# Designing a minibinder for a Streptomyces peptidase inhibitor

The target was a peptidase inhibitor from Streptomyces.

Target sequence: MAKRRRTARISVVLAAVAVLGTLTGTAQAGTTEARESSRQARAEQNCPSGYVCFWSRPYFRGIMRVYKNPRFHTCGWVPGHQARSVVNRDNQTWSFYGDVNCRAHVVTLSPGRSAANVLVRTWK

Starting binder: QGIFIEVLDGRHALLHLDDATLSPEEIARALREHRIPARQIPGANPAIFEVEDAAVEAHEELFERLQ

A model of the two together, with the target as the first chain:
Amino acid sequence: MAKRRRTARISVVLAAVAVLGTLTGTAQAGTTEARESSRQARAEQNCPSGYVCFWSRPYFRGIMRVYKNPRFHTCGWVPGHQARSVVNRDNQTWSFYGDVNCRAHVVTLSPGRSAANVLVRTWK
Amino acid sequence: QGIFIEVLDGRHALLHLDDATLSPEEIARALREHRIPARQIPGANPAIFEVEDAAVEAHEELFERLQ
């Protein structure tokens, strides 16, 4: 009985294969994260000072639209009516919302901050 | 690295040409080829073109290339 249960130890080794699959996923996630971090850094550099910059797709892809020197914190549509990534290079903090009335808060960005994967429609 | 698209009032956008971007002539040609109505803003340096934001939305692939 005890010697035949040595083959059950091989089954535990097969569970270690599942751990290797996890490591593979982690490595790919790390590579994707590095690429996304580089794109985020370039987006922050390319957004002009004094602007809030809005992309039509996540991770700073698609059409970039800029808003110069935003001043009034009344609820308004983001440029393009929807944005999936945002960079705040304005000197003010801005809050972004998923609904049309600035009620469903998504993210607040202080100066110099960005959001790489959001769905926002309004801001104040 | 290209043009900046500034949204004015939710209807119009300004295409700002940076020092390292395409020439005003090249941008104007690209807009004409795609039949996008555009007005060059008098006296602006660097050059600025006004277009409708709806045209930017309708021609995403073009504007991605110009940026």

All structures and binding effects described here were predicted computationally, and none was measured.

## Round 1: E64K

Binder E64, on helix 3, rested against target G62. Reversing its charge was predicted to be harmful, and the starting design remained the reference. The variant could not be placed confidently, perhaps because lysine was repelled by nearby target R57.

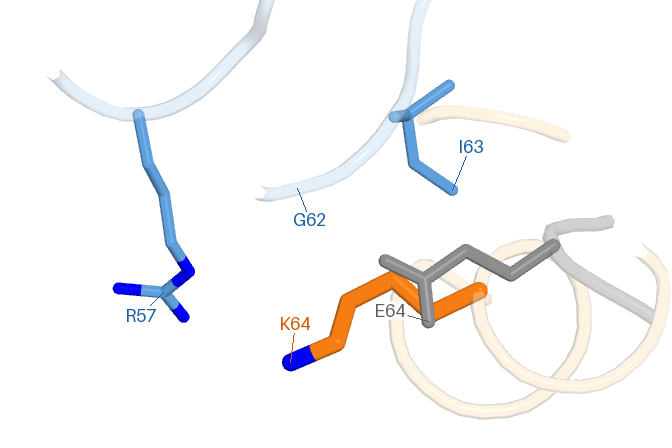
E64K near target R57, G62 and I63, with the old side chain gray, the new one orange and target residues blue. Dashes in these pictures mark polar contacts in a single prediction; the text counts only contacts that most of the models share.

## Round 2: V7F, V56A, Q67V

On the binder's first strand, V7 lay against target R65 and P79 and hydrogen-bonded to V66 through its backbone. Binder V56 grazed target I63 and R65, while Q67 packed against target M64 and hydrogen-bonded to its backbone. Predicted binding was far weaker, with no reliable pose. Phenylalanine may have crowded the paired strands, and valine could not offer glutamine's side-chain hydrogen bond.

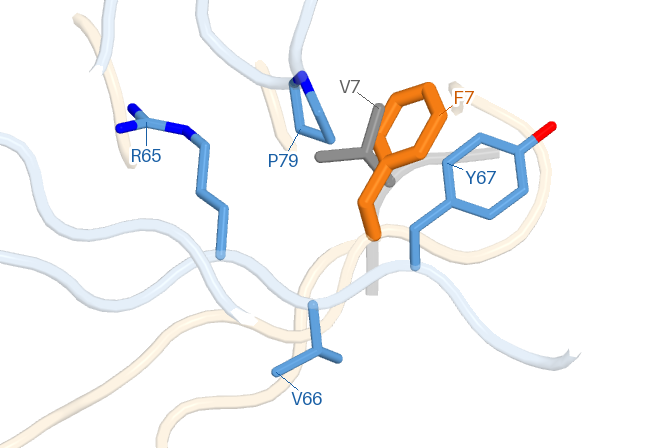
V7F beside target R65, V66, Y67 and P79.

## Round 3: D53E, F63Y

Binder D53, on helix 2, formed a salt bridge with target R65, and binder F63 just brushed target I63. The pair was predicted to be helpful and became the reference.

E53 gave up the bridge and only skimmed target G80, while Y63 settled against I63. Binder I5 gained packing with target I63 and R65 and a backbone hydrogen bond to M64, although the F4 contact with target P48 and the Q67 hydrogen bond disappeared. Closer strand pairing may explain the gain, but neither mutation could be credited alone.

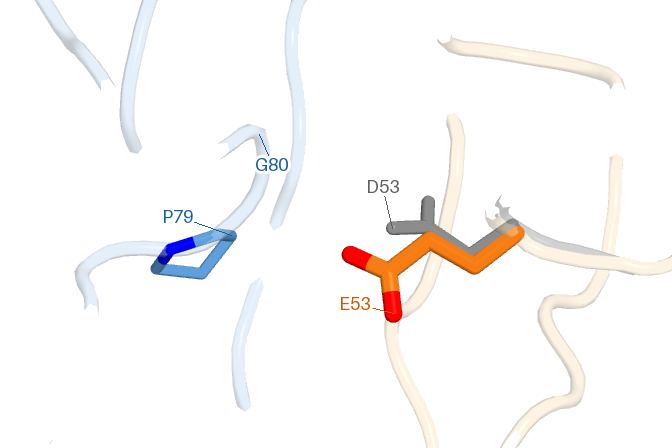
D53E near target P79 and G80, with the old binder overlaid on the new pose.

## Round 4: D19G, A20Q, E64L

Binder loop residues D19 and A20 had no consistent target contact, whereas E64 now bridged to target R57 and lay against G62 and I63. Predicted binding weakened, so the reference stood. Leucine preserved the packing but not the salt bridge, the likeliest cost. Target R65 also switched its ionic partner from binder E60 to E53.

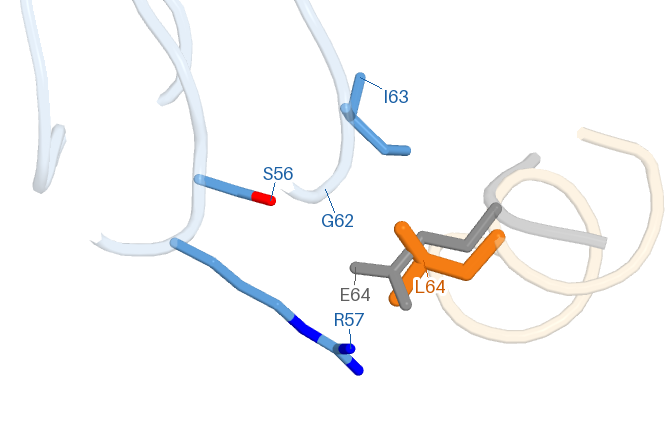
E64L among target S56, R57, G62 and I63.

## Round 5: L8E

Binder L8, just beyond the first strand, made no lasting contact with the target. Glutamate here was predicted to be very harmful, and no convincing pose emerged. Contacts did not explain this; the leucine may have supported the binder's own fold.

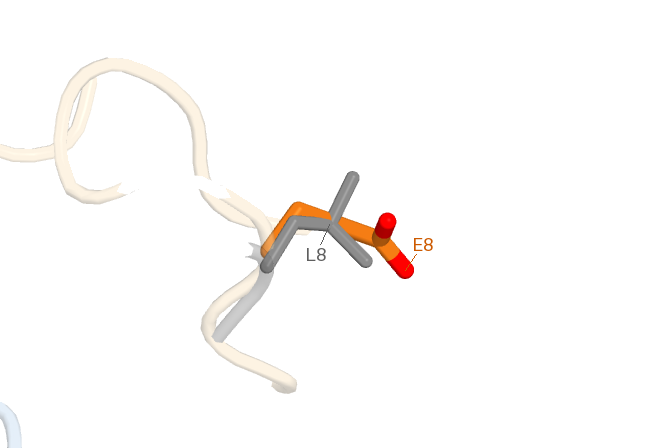
L8E, with no target residue close enough to show.

## Round 6: E6W, E57L, Y63D

Binder E6 lay against target Y51 and V66, E57 hydrogen-bonded to target H81, and Y63 leaned on target I63. With all three replaced, predicted binding fell sharply. The docking became uncertain, plausibly because leucine could not make the hydrogen bond and aspartate suited an isoleucine neighbor poorly. Tryptophan's bulk may also have interfered.

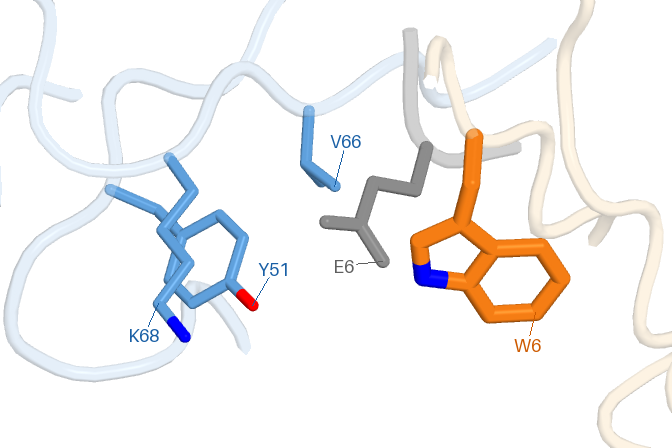
E6W by target Y51, V66 and K68, with the variant overlaid on the earlier pose.

## Round 7: F4R

Binder F4, at the start of the first strand, packed against target M64 and V66. Arginine gave stronger predicted binding and was carried forward in the new reference.

R4 kept the V66 contact and touched P48 instead of M64. No salt bridge appeared, so its long, flexible side chain may simply have fitted this edge better than a rigid ring.

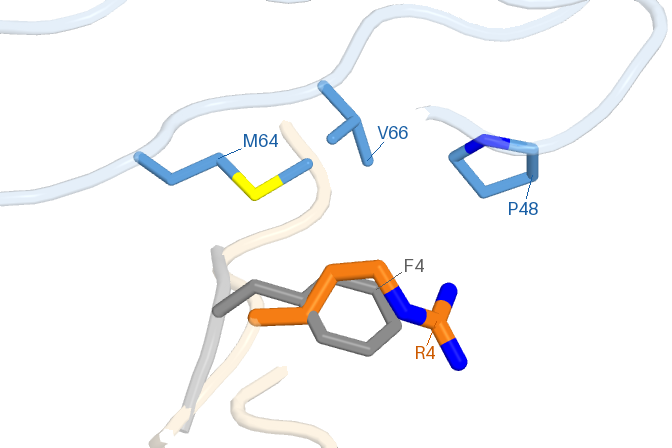
F4R alongside target P48, M64 and V66.

## Round 8: R4K, E60L, E64Q

Binder R4 touched target P48 and V66. On helix 3, E60 and E64 both packed against target I63 and formed salt bridges with R65 and R57, respectively. The combination was predicted to be highly harmful and left no dependable pose. Neutralizing both acids seemed a likelier cause than the conservative lysine swap.

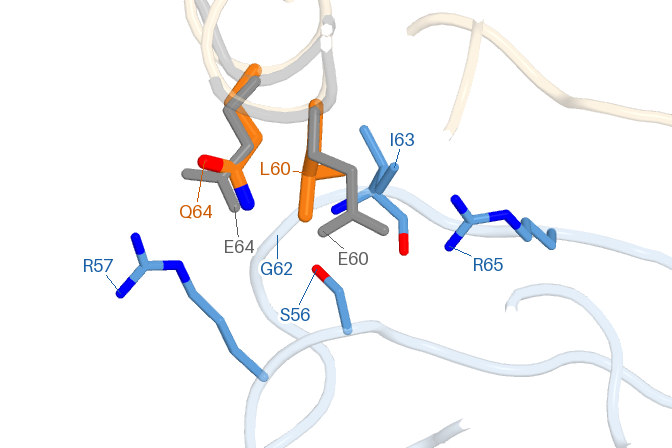
E64Q and E60L near target S56, R57, G62, I63 and R65, with the variant overlaid on the earlier pose.

## Round 9: L8E

L8E was tried again, now in the binder carrying R4, where L8 still had no regular target partner. Predicted binding was again much weaker. E8 found no partner either, and the repeated loss suggested a structural role for leucine.

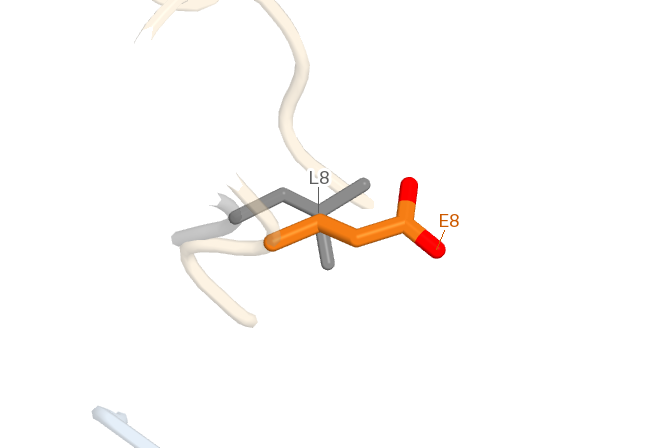
L8E in the R4 background, with no target residue near enough to draw.

## Round 10: I3M

Binder I3, just ahead of the first strand, only glanced off target M64. Methionine was predicted to be markedly harmful. It made no persistent contact, while binder Q1 began touching target N46. These small shifts hardly explained the loss, though branched isoleucine may have helped hold the strand's entry in shape.

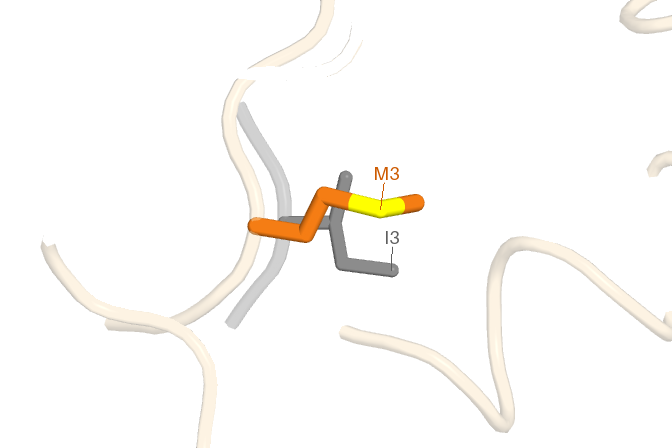
I3M, with no target residue within drawing range.

## Round 11: V7D, E60M

Binder V7 sat against target R65 and P79 while pairing with V66, and E60 touched target I63 and bridged to R65. Predicted binding dropped steeply, with no trustworthy placement. Aspartate favors strands poorly and lacks valine's nonpolar surface, while methionine removed the charge facing R65; either could have been responsible.

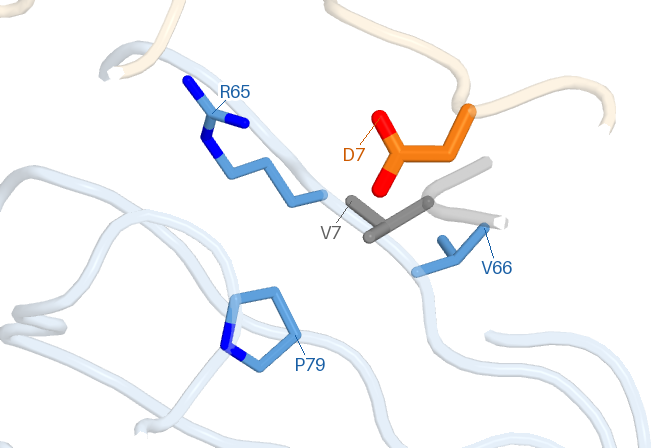
V7D next to target R65, V66 and P79.

## Round 12: E60R, Q67R

Binder E60 was salt-bridged to target R65, and the terminal Q67 made only fleeting contact with target I63. The two arginines were predicted to be strongly harmful. The pose was unresolved, probably because they added positive charge to a face already meeting target R57 and R65.

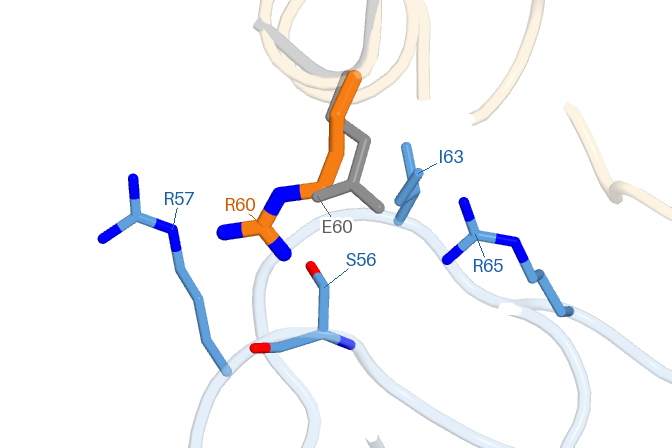
E60R near target S56, R57, I63 and R65, with the variant overlaid on the earlier pose.

## Round 13: I5V, E6I

Binder I5 packed against target I63 and R65 and paired with the M64 and V66 backbone. E6 touched target V66 and hydrogen-bonded to Y51. Predicted binding became far weaker, and the arrangement was uncertain. Both replacements suit strands, so the cause may have been valine's shorter reach or the loss of the polar partner for Y51.

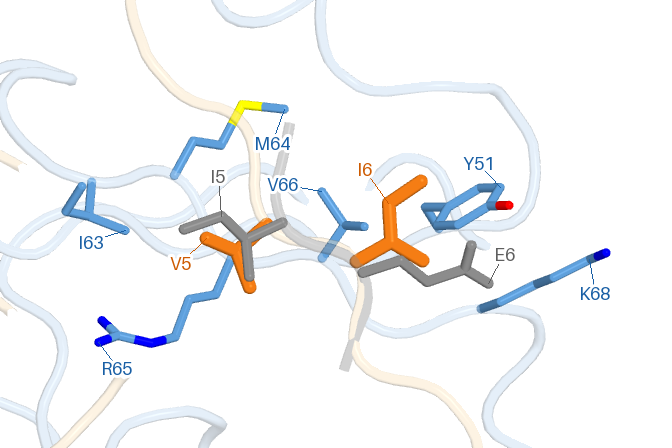
I5V and E6I facing target Y51, I63, M64, R65, V66 and K68.

## Round 14: V7I, E64Q

Binder V7 nestled against target R65 and P79, and E64 held its salt bridge to target R57. These conservative mutations were predicted to be very harmful together, yielding no credible pose. Isoleucine may have overfilled a tight site, or neutral glutamine may have held R57 too loosely.

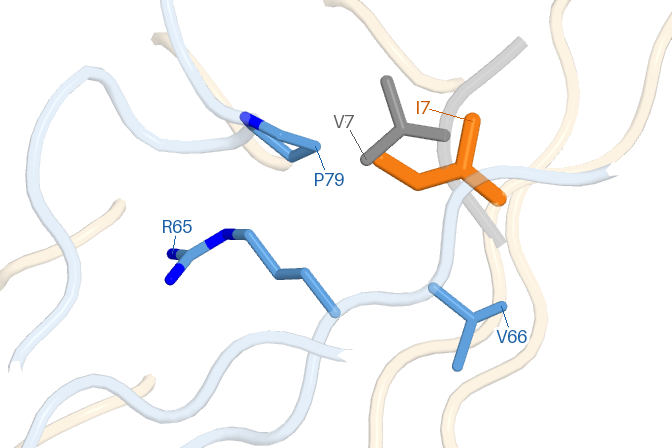
V7I against target R65, V66 and P79.

## Round 15: E60R, E64A, R65A

Binder E60 and E64 bridged to target R65 and R57, while the binder's own R65 had no stable target contact. Much weaker binding was predicted, without a well-defined complex. As in round 8, both acids were gone, which again pointed to charge matching along helix 3.

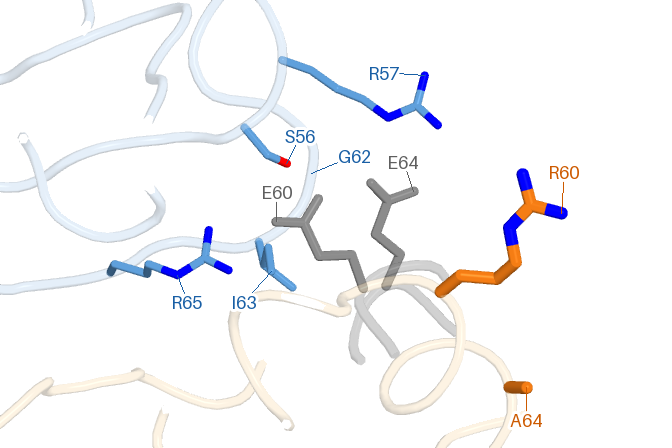
E64A and E60R near target S56, R57, G62, I63 and R65, with the variant overlaid on the earlier pose.

## Round 16: A47P, Y63F

Binder A47 sat in a loop without sustained target contact, and Y63 by now only grazed target I63. Predicted binding strengthened, making this the reference.

The restored F63 touched I63 just as lightly, and P47 stayed out of contact. Binder E53 gained a bridge to target R65 and Q67 recovered its hydrogen bond to M64, while I5 lost the contacts acquired in round 3. Proline may have stiffened the loop, but the two effects were not separated.

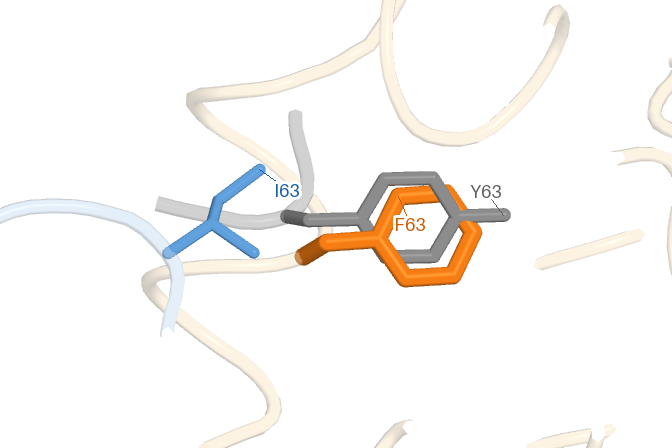
Y63F beside target I63.

## Round 17: D9G, H12T, E52P

Binder D9 packed against and hydrogen-bonded to target Y67, whereas H12 and E52, on strands 2 and 3, had no steady partners on the target. The set was predicted to be helpful and was adopted as the reference.

G9 merely brushed Y67, T12 and P52 remained out of contact, and E53 lost its bridge to target R65. Contacts therefore could not explain the gain, which may have come from the binder's backbone geometry.

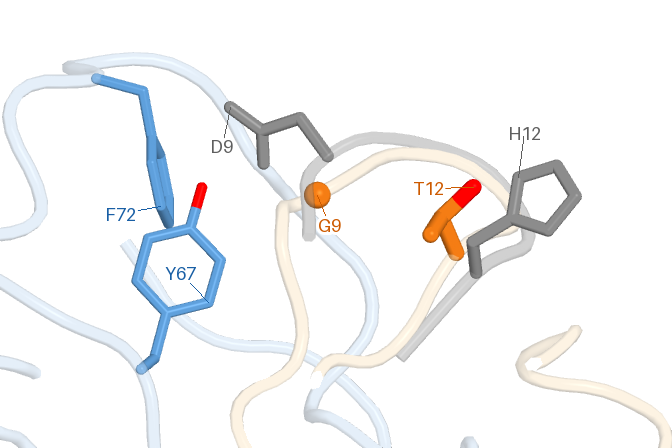
D9G and H12T near target Y67 and F72.

## Round 18: E6I, F63T, Q67E

Binder E6 rested on target V66, F63 packed against target I63, and Q67 hydrogen-bonded to the target M64 backbone. Predicted binding suffered badly, and no clear pose survived. Threonine offered less nonpolar surface, and glutamate lacked glutamine's hydrogen-bond donor. E6I had also featured in round 13, but was never isolated.

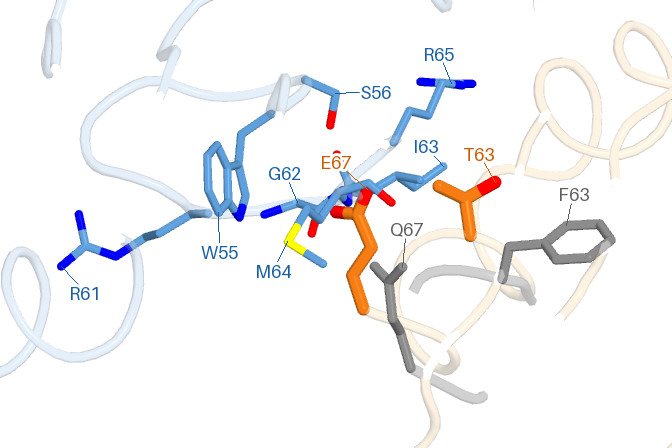
Q67E and F63T near target W55, S56 and R61 through R65, with the variant overlaid on the earlier pose.

## Round 19: E60K, F63Y

Binder E60 and F63 both leaned on target I63. Changing them was predicted to be severely harmful, leaving the docking in doubt. Tyrosine had been accommodated earlier, so lysine near target R65 was the likelier cause.

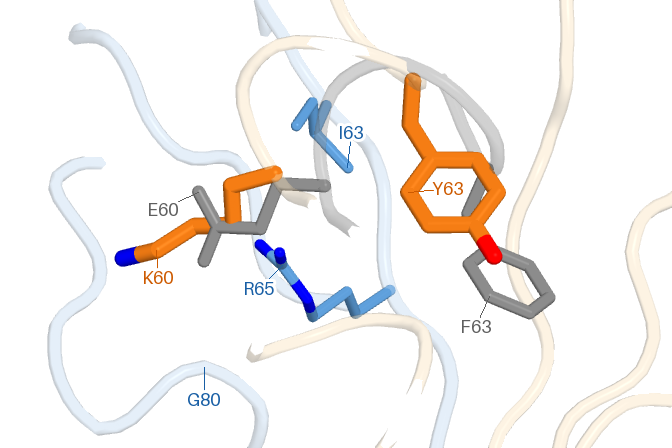
E60K and F63Y near target I63, R65 and G80.

## What the target wants from a binder

The best design came from round 17 and carried F4R, D9G, H12T, A47P, E52P and D53E. Its predicted binding was far stronger than the starting design's, with a confidently modelled interface.

Final binder: QGIRIEVLGGRTALLHLDDATLSPEEIARALREHRIPARQIPGANPPIFEVPEAAVEAHEELFERLQ

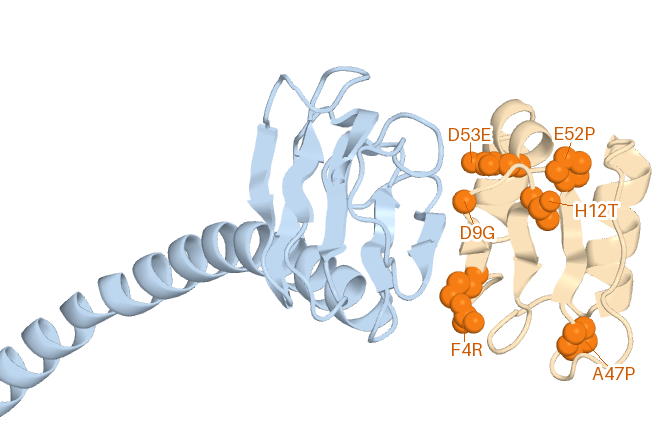
The final complex, with the target pale blue, the binder pale orange and side chains differing from the start as orange spheres.

The predictions favored a binder strand pairing with target V66 through I5 and V7, with valine fitting against target R65 and P79. Arginine beat phenylalanine at binder position 4, and glutamate at position 6 lay over V66. Binder I3 and L8 were best left alone despite little direct contact.

On the helices, the predictions favored acids at binder positions 60 and 64, facing target R65 and R57, and an aromatic ring at 63 against target I63. Binder E57 and Q67 supplied hydrogen bonds to target H81 and the M64 backbone. Much of this evidence came from combined mutations, but it consistently argued against positive or neutral replacements at 60 and 64, larger or charged residues at 7, and small polar ones at 63.